# Designing an antibody Fv against a cyanovirin-N domain protein

The target is a cyanovirin-N domain-containing protein from the fungus Piloderma croceum. Its site combines strand residues, including threonine, leucine, phenylalanine and methionine, with surrounding loops, some of them acidic.

Target sequence: MKSTSIFVAVGLAFCQLAAAAPKASSANSIDIQWWTQTNFTGSTDSGDAMPGKCYSLRNPFRDTVQSLQVDSESTCLFFILDACVGQSLFLNGSMEVLPSPFPNNTLSYMCADDTSD

Starting Fv: VH: QVQLVQSGAEVKKPGSSVKVSCKASGGTRSTYYIGWVRQAPGQGLEWVGSVSINSGTTNYARKFQGRVTITADKSSNIAYMELTSLRFEDTAVYYCARVVKFKLRSYGDTDGWVIDVWGQGTTVTVSS VL: QSALTQPPSASGSPGQSVTISCTGTYNDVSIYSPISWYQQHAGKVPKLMIFEDYPVISGVPDRFSGSKSGNTASLTVSGLQAEDEADYYCSSFDNSTDEQVFGGGTKLTVL

In silico complex, binder last:
């Protein structure tokens, strides 16, 4: 009676919350979201980027991104190679359709540095 | 979206000074600099200098070294550009601009600076 | 002297392609990276259009593109339209002098 329903709901909530819950962001972190299809559709995930730090996209999103959203107060670069090298796409908002060669070809990103003085 | 709003037009005499303000609003999450770019009538864009709004660190173009002072008030998000010993050739539109910076590994960790937001401009006229 | 040289004018008819060059005075292009392009309509403020090879925001038409070869960057406007008539400036950060530099600007006329 009741315990099976509660465990399933709690288990799913904990898994989704643990996997999808961003850390309590600092005032300096930048929220980024990416999608595997154009126009912000398909599979999606998000990142909580510190300025000036390079991040790798994690599977299954490596080389799969086709649309992007960056916090409208922020500016980021998206790279075709890992470790924030190679060609980069400059973005300070949303892009429904990435220009060639970036669709399905993005591996890393970084956002504008706020500490480089 | 970040917006930059500048103070109004100024008419000044040669040898005097002008101080132009630039207020950033609409969010200031990322590190940025406020840069100053001028454009004399019928002429191109010319870099004047910049200030980090967070640290107050400045960079002045060599042409203006000694005549320009760029400051920032972090608490109000206002930057200022003061130009002294004004000459007729200082007549221009003065833009403030948000400058964003990346350390680019593809270029040997070279700093990449780019202007992504422009203020509306302040016309400064130097006449006798 | 300007560290980036642009032709003072360029022109084309609607539907054609026009290329605007931006040439560094130093032989080593790595001093001038990355390149950005700004559009300024008469009486208006400049607008960032291109970072390196690509449009910056989704509102910039794909017919604007950039390229770089040696110490020369190029802005190409394909499928030219009347609203493309404007002044165009290239810009880069000069790491040897620690200052932003602009090209002299190119007035693009649509015939």
């Amino acid at each position: 009676m009741k315990s099976t329903s509660i465990f399933v709901a709690v288990g799913l909530a904990f898994c989704q919350l643990a996997a999808a819950a961003p850390k309590a962001s600092s005032a300096n972190s930048i929220d980024i979201q990416w999608w595997t299809q154009t126009n912000f559709t398909g599979s999606t995930d998000s990142g909580d980027a510190m300025p000036g730090k390079c991040y790798s996209l994690r599977n299954p999103f490596r080389d799969t991104v086709q649309s992007l959203q960056v916090d409208s107060e922020s500016t980021c670069l998206f790279f075709i190679l890992d470790a924030c090298v190679g060609q980069s796409l400059f973005l300070n908002g949303s892009m429904e359709v990435l220009p060639s060669p970036f669709p399905n070809n993005t591996l890393s990103y970084m956002c504008a540095d706020d500490t480089s003085d | 979206q970040v917006q930059l709003v500048q103070s109004g037009a100024e008419v000044k005499k040669p040898g005097s000074s002008v101080k132009v303000s630039c207020k950033a609003s609409g969010g200031t999450r990322s590190t940025y600099y406020i840069g100053w770019v001028r454009q004399a009538p019928g002429q191109g864009l010319e870099w004047v200098g910049s200030v980090s709004i967070n640290s107050g660190t400045t960079n002045y173009a060599r042409k203006f070294q000694g005549r320009v002072t760029i400051t920032a008030d972090k608490s109000s998000n206002i930057a200022y550009m003061e130009l002294t010993s004004l000459r007729f050739e200082d007549t221009a539109v003065y833009y403030c601009a948000r400058v964003v910076k990346f350390k680019l590994r593809s270029y040997g960790d070279t700093d990449g600076w780019v202007i992504d937001v422009w203020g509306q401009g302040t016309t400064v006229t130097v006449s006798s | 002297q300007s560290a980036l040289t642009q032709p003072p004018s360029a022109s084309g008819s609607p539907g054609q392609s026009v290329t605007i060059s931006c040439t560094g005075t130093y032989n080593d292009v790595s001093i001038y990276s990355p390149i950005s392009w700004y559009q300024q309509h008469a009486g208006k403020v400049p607008k960032l259009m291109i970072f390196e090879d690509y449009p910056v925001i989704s509102g910039v038409p794909d017919r604007f593109s950039g390229s770089k070869s040696g110490n020369t960057a190029s802005l190409t406007v394909s499928g030219l339209q009347a609203e493309d008539e404007a002044d165009y400036y290239c810009s880069s950060f000069d790491n040897s002098t620690d200052e932003q530099v602009f090209g002299g600007g190119t007035k693009l006329t649509v015939l």

Numbering runs sequentially along each chain, and VH or VL marks the binder's residues. All structures and all reported changes in binding are computational estimates, not measurements. Each mutant is compared with the parent sequence, the best design up to that point.

## The heavy-chain loops

With VH S30T/K103P introduced, the predicted affinity for the target rises. In CDR-H3, VH K103 only grazes target M110, whereas proline packs against both G52 and M110. Its compact, nonpolar ring plausibly suits that surface and stiffens the loop. VH T30, in CDR-H1, adds a faint contact with target D114, while hydrogen bonds to target A83, G86 and D117 disappear elsewhere. The two mutations cannot be credited separately, and both enter the parent sequence.

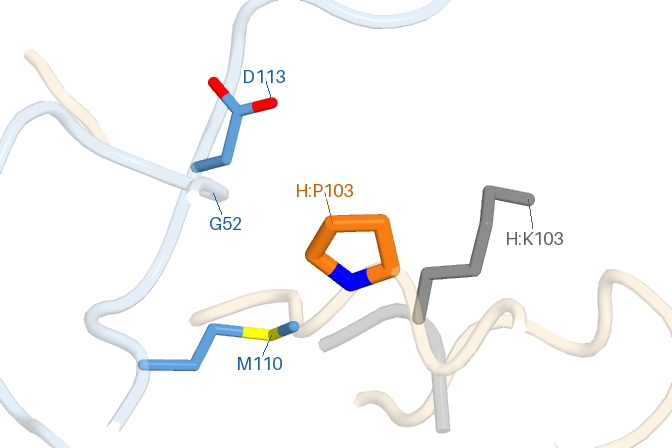
VH K103P beside target G52, M110 and D113, with the old side chain gray, the new one orange and target residues blue. Each close-up shows one of several predicted models, with close polar atoms joined by dashes; the text counts only contacts that most of the models share.

It would seem from the model that VH R29F/T31V leaves affinity lower. VH R29, in CDR-H1, forms a salt bridge with target D71 and hydrogen bonds with S29 and E73, but phenylalanine keeps no steady contact. VH V31 gains packing on target P51 and D114, which probably cannot make up for removing a positive charge from an acidic patch.

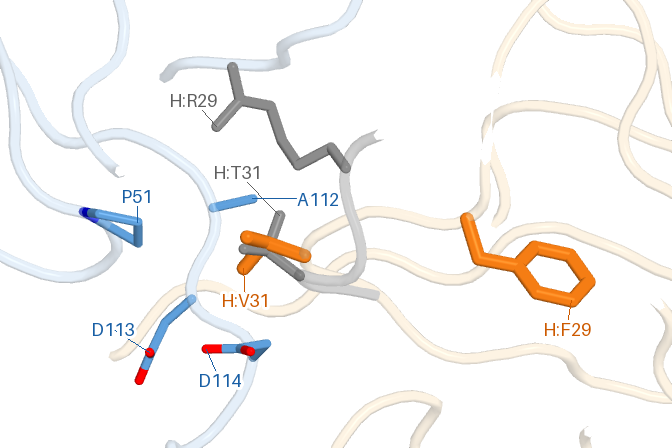
VH R29F/T31V near target P51, A112, D113 and D114, with the old binder laid onto the new pose.

## CDR-L2, CDR-H3 and the target's strands

Introducing VL P55F is predicted to lower binding. In CDR-L2, the proline brushes target L89 and F90; phenylalanine packs on L77 and S88, and neighboring VL V56 gains backbone hydrogen bonds. However, VL F51 loses target L77, VL Y54 loses its packing on Q87, and VH F102 loses C76. The large ring may be displacing its neighbors.

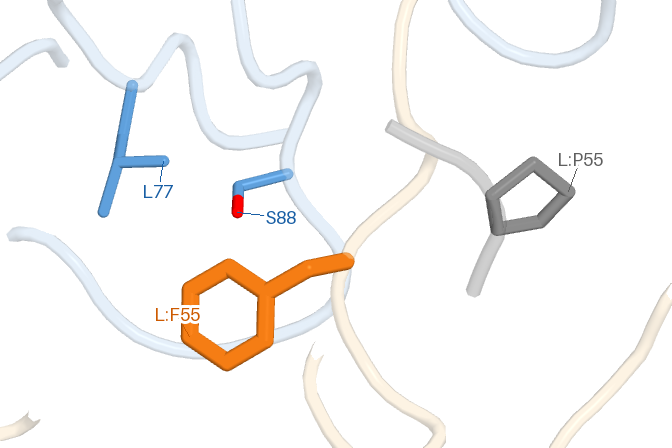
VL P55F beside target L77 and S88, with the old binder laid onto the new pose.

With VH K101T introduced, the computed affinity falls. Both residues make a backbone-to-backbone hydrogen bond with target D113, but threonine trades lysine's packing on that residue for another hydrogen bond to its backbone. A long, positive side chain may suit this acidic loop better.

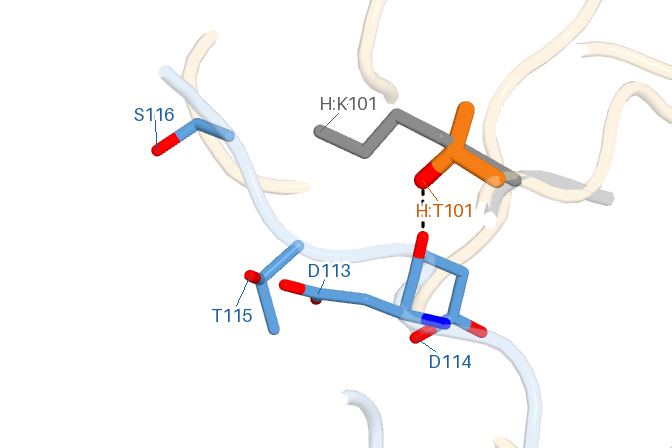
VH K101T beside target D113, D114, T115 and S116.

It would seem that VH Y107D with VL F51S/P55A leaves predicted affinity much higher. At framework position VL 51, serine gives up phenylalanine's contact with target L77 but retains F90. VL A55 lightly touches target L77, Q87 and S88, and neither residue at VH 107 makes steady contact. New hydrogen bonds link the backbones of VL Y54, VL V56 and VH G27 to target Q87, S88 and E73, respectively. Smaller side chains may let CDR-L2 settle against the strand, although this mutant cannot apportion the gain. All three mutations are carried forward.

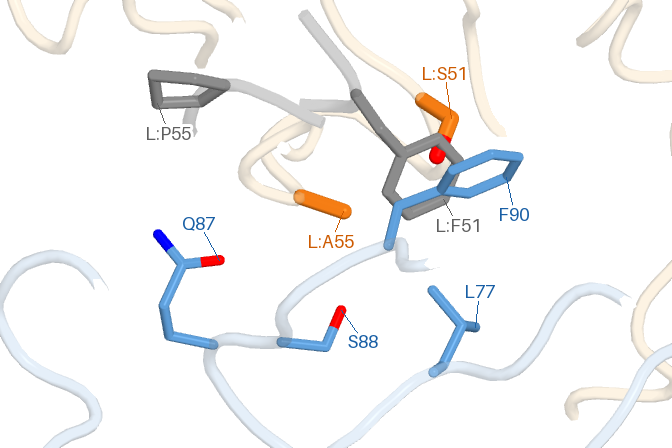
VL F51S/P55A beside target L77, Q87, S88 and F90.

## The rim of the site and CDR-L3

Introducing VH T30Y/V100M/P103W is expected to lower binding sharply. VH Y30 reaches much further than threonine, hydrogen bonding to target S29 and D71, and VH M100 adds T75 to valine's contacts with F90 and A112. Yet VH W103 keeps only target M110 of proline's three partners, and VH V2, G27 and R29 each lose a contact with target E73. The added bulk may disturb the existing fit.

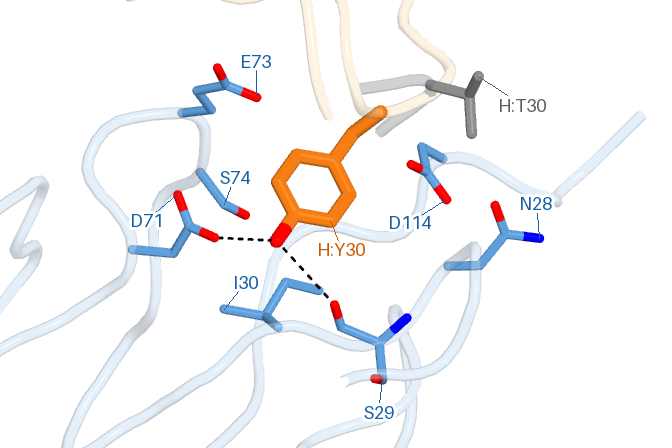
VH T30Y among target N28, S29, I30, D71, E73, S74 and D114.

With VL D98R introduced, the modelled affinity rises. Neither residue at this CDR-L3 position contacts the target steadily. Elsewhere, VH R105 gains packing on target F79, C84 and M110, while the VH G27 bond to E73 and the VH V100 contact with F90 are lost. The effect appears indirect, perhaps through CDR-H3 positioning or a better charge match with the acidic target. VL R98 joins the parent sequence.

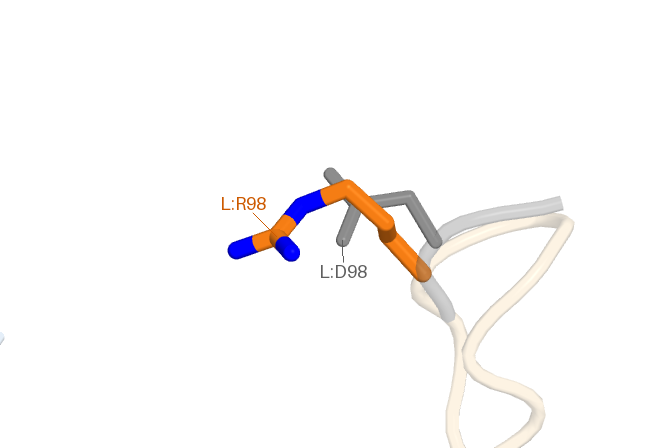
VL D98R, with no target residue close enough to be drawn.

## CDR-H3 and its neighboring loops

It would seem that VH F102L/S106D with VL Y54D leaves predicted affinity far lower. In the parent, VH F102 rests against target T75, C76, L77, F90, M110, C111 and A112. VH S106 grazes target V85, and VL Y54 packs on G86 and Q87. The mutant cannot be placed on the target with confidence, so its contacts are unknown. Losing two aromatic rings while adding two negative charges is a plausible cause.

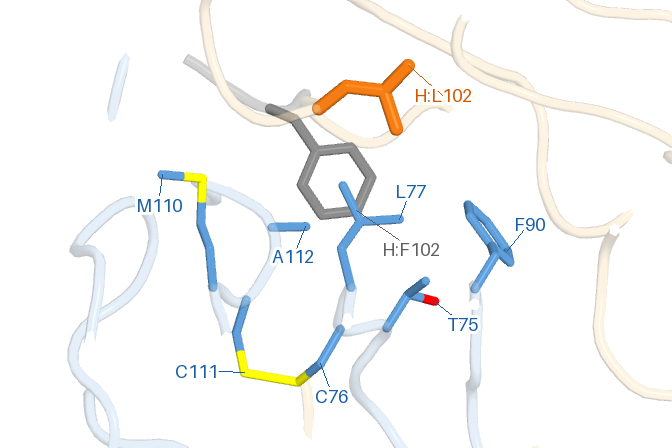
VH F102L laid onto the earlier design's pose, among target T75, C76, L77, F90, M110, C111 and A112.

Introducing VH G27L/F102M is predicted to lower binding greatly. VH L27 packs on target E73, which glycine hardly reaches. VH M102 retains target L77, F90 and A112 but loses the ring's other partners, and VH R105 lets go of C84 and M110. A flexible chain probably fills this largely hydrophobic patch less well than a broad ring, though the leucine may share the blame.

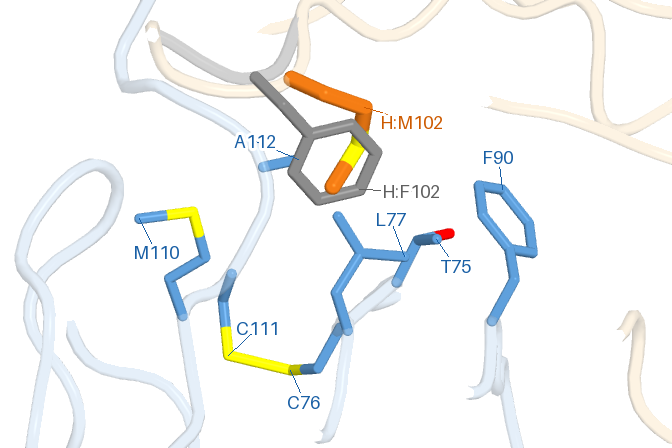
VH F102M among target T75, C76, L77, F90, M110, C111 and A112.

With VH T57A and VL S51T introduced, the computed affinity falls steeply. VH 57, in CDR-H2, loses a faint contact with target D117, while VL T51 packs on F90 just as serine does. Elsewhere, contacts with target N28, F79 and D114 are lost and a hydrogen bond to E73 returns. These modest changes do not readily explain so large a drop.

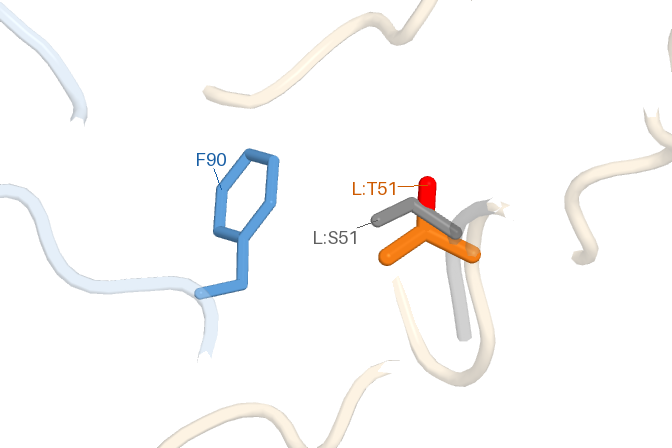
VL S51T beside target F90.

It would seem from the model that VH T31P/P103G leaves affinity much lower. VH P31 only skims target D114, where threonine packs. VH G103 similarly reduces proline's packing on target G52, M110 and D113 to light touches on the first two. VH R29 and R105 also lose contacts. Glycine may loosen CDR-H3, while proline may constrain CDR-H1 unhelpfully.

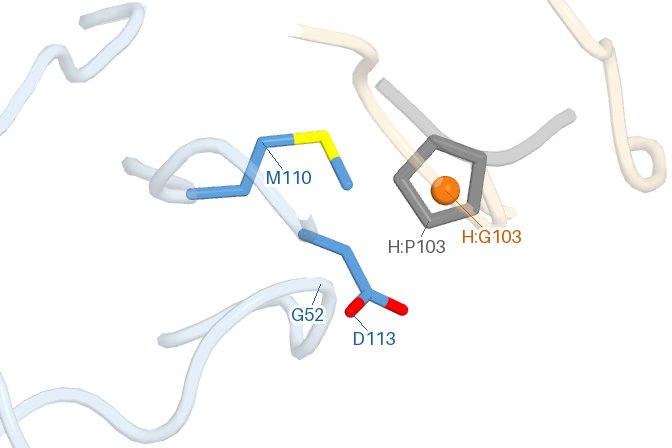
VH P103G beside target G52, M110 and D113.

Introducing VH F102L with VL V56A is expected to lower binding markedly. In the parent, VL V56 pairs its backbone with target S88 and F90 and packs against target L89 and F102. No reliable pose emerges for the mutant. Shrinking it along with the binder's VH F102 ring probably weakens two hydrophobic anchors at once.

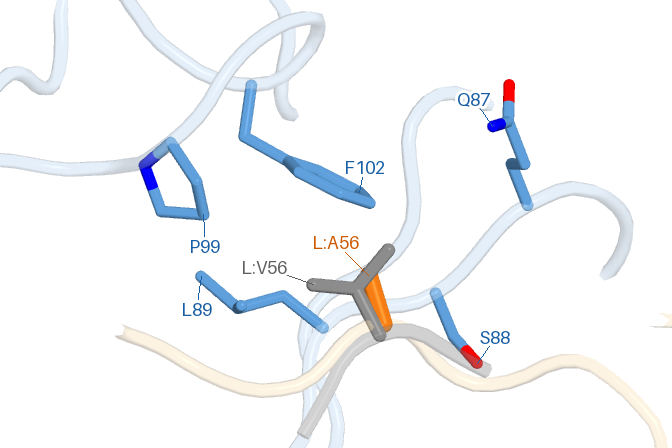
VL V56A near target Q87, S88, L89, P99 and F102.

With VH Y32D/F102M and VL Y54H introduced, the predicted affinity drops sharply. VH Y32 has no steady target contact in the parent, but VH F102 and VL Y54 both pack on the target. The mutant's placement is too uncertain to assign new contacts. Every replacement of VH F102 accompanies a large loss, which suggests that the ring matters, although it is never changed alone.

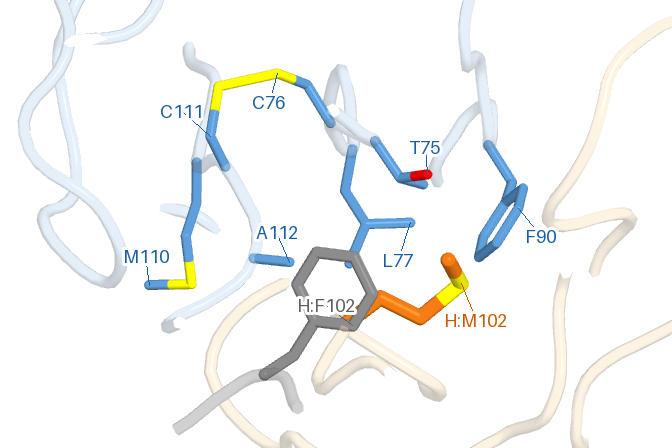
VH F102M laid onto the earlier design's pose, with target T75, C76, L77, F90, M110, C111 and A112.

## The light chain around target L77 and F90

It would seem that VH S55T with VL A55L leaves computed affinity far lower. VH 55, in CDR-H2, makes no steady contact in either form. VL L55 packs on target L77 and F90, whereas alanine just brushes Q87 and S88. Meanwhile, VH R105 loses target F79, C84 and M110. As with phenylalanine at VL 55, local packing seems to come at the expense of other contacts.

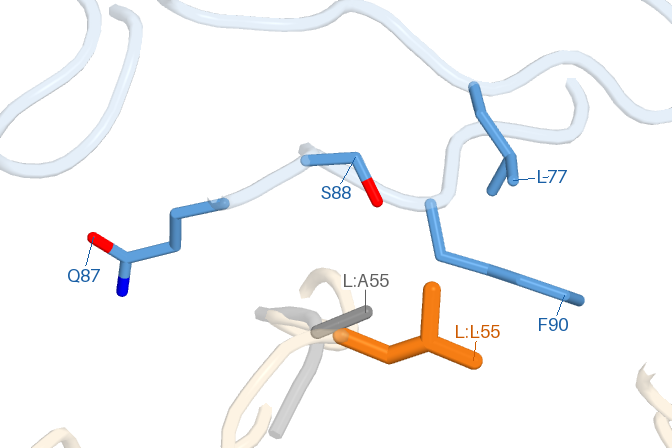
VL A55L beside target L77, Q87, S88 and F90.

Introducing VL Y54H/A55W is predicted to lower binding substantially. VL H54 keeps tyrosine's packing on target Q87, loses G86, and bonds through its backbone to S88 instead of Q87. VL W55 reaches target L77 and F90, and VH R105 again loses the same partners. This fits the idea that VL 55 tolerates little bulk, though histidine may contribute.

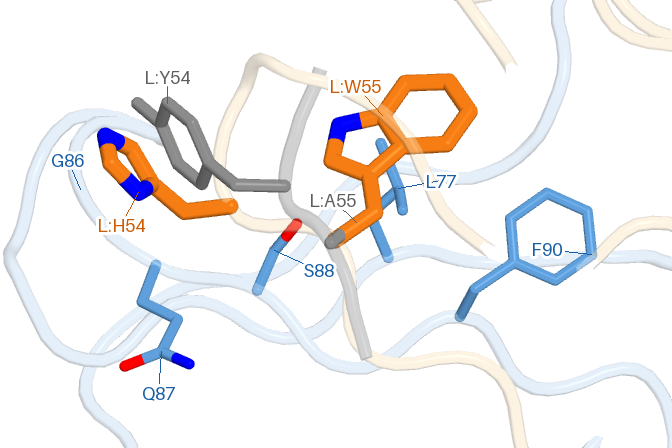
VL Y54H/A55W beside target L77, G86, Q87, S88 and F90.

With VL S51F introduced, the modelled affinity falls a long way. Restoring the original phenylalanine adds target L77 to serine's contact with F90, but again separates VH R105 from F79, C84 and M110. This single mutation shows that the predictions prefer serine in this parent, perhaps because the ring hinders the seating of CDR-H3.

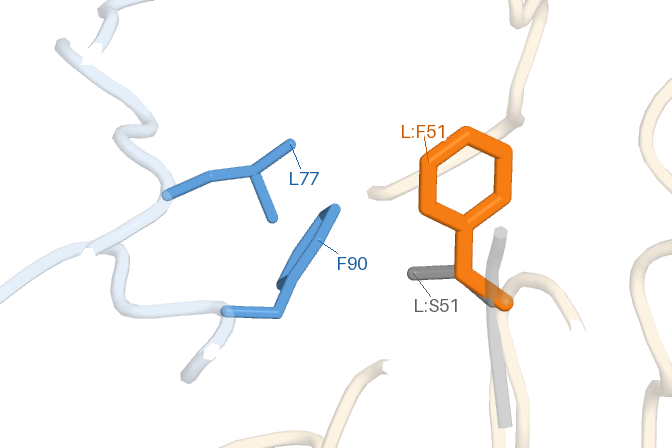
VL S51F beside target L77 and F90.

It would seem that VH Y32A with VL S51R/S58A leaves predicted affinity much lower. VL R51 loses serine's contact with target F90. VL A58 retains backbone pairing with F90 and packing on target L91 and M95, but lacks serine's side-chain hydrogen bond to the F90 backbone. VH A32 gains only a light touch on target D114, and VH R29 and R105 lose contacts. A long, charged residue beside F90 and the missing hydroxyl are both plausible costs.

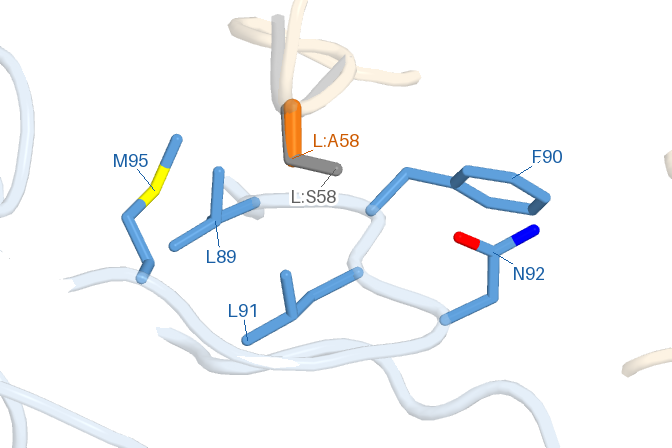
VL S58A beside target L89, F90, L91, N92 and M95.

## What the target wants from a binder

The best design carries VH S30T/K103P/Y107D and VL F51S/P55A/D98R. Its predicted binding is far better than that of the starting Fv, and its interface is modelled with confidence.

Final Fv: VH: QVQLVQSGAEVKKPGSSVKVSCKASGGTRTTYYIGWVRQAPGQGLEWVGSVSINSGTTNYARKFQGRVTITADKSSNIAYMELTSLRFEDTAVYYCARVVKFPLRSDGDTDGWVIDVWGQGTTVTVSS VL: QSALTQPPSASGSPGQSVTISCTGTYNDVSIYSPISWYQQHAGKVPKLMISEDYAVISGVPDRFSGSKSGNTASLTVSGLQAEDEADYYCSSFDNSTREQVFGGGTKLTVL

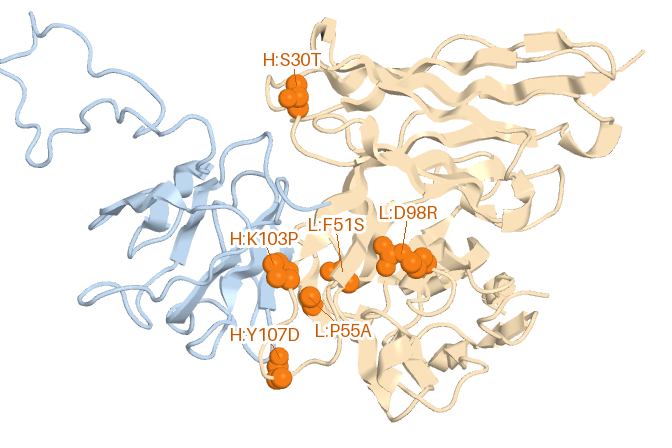
The whole final complex, with the target pale blue, the binder pale orange and side chains that differ from the start as orange spheres.

The predictions favor an aromatic ring at VH 102, on the patch around target L77, F90 and M110, with a compact proline at VH 103 and VH R105 lying across F79, C84 and M110. Along the acidic rim, they favor positive side chains at VH 29 and 101. VH R98 and D116 supply hydrogen bonds to target T75, though neither is varied here.

In the light chain, they favor small residues at VL 51 and 55, alongside VL Y54, V56 and S58, whose backbones hydrogen bond to target Q87, S88 and F90. Arginine is preferred to aspartate at VL 98, despite making no steady contact.

The changes to avoid, on these predictions, are nonaromatic replacements of VH F102, glycine or tryptophan at VH 103, and added bulk at VL 51 or 55, bearing in mind that many are tested only in combination. An extra contact at one position is a poor bargain when it costs contacts across the rest of the interface.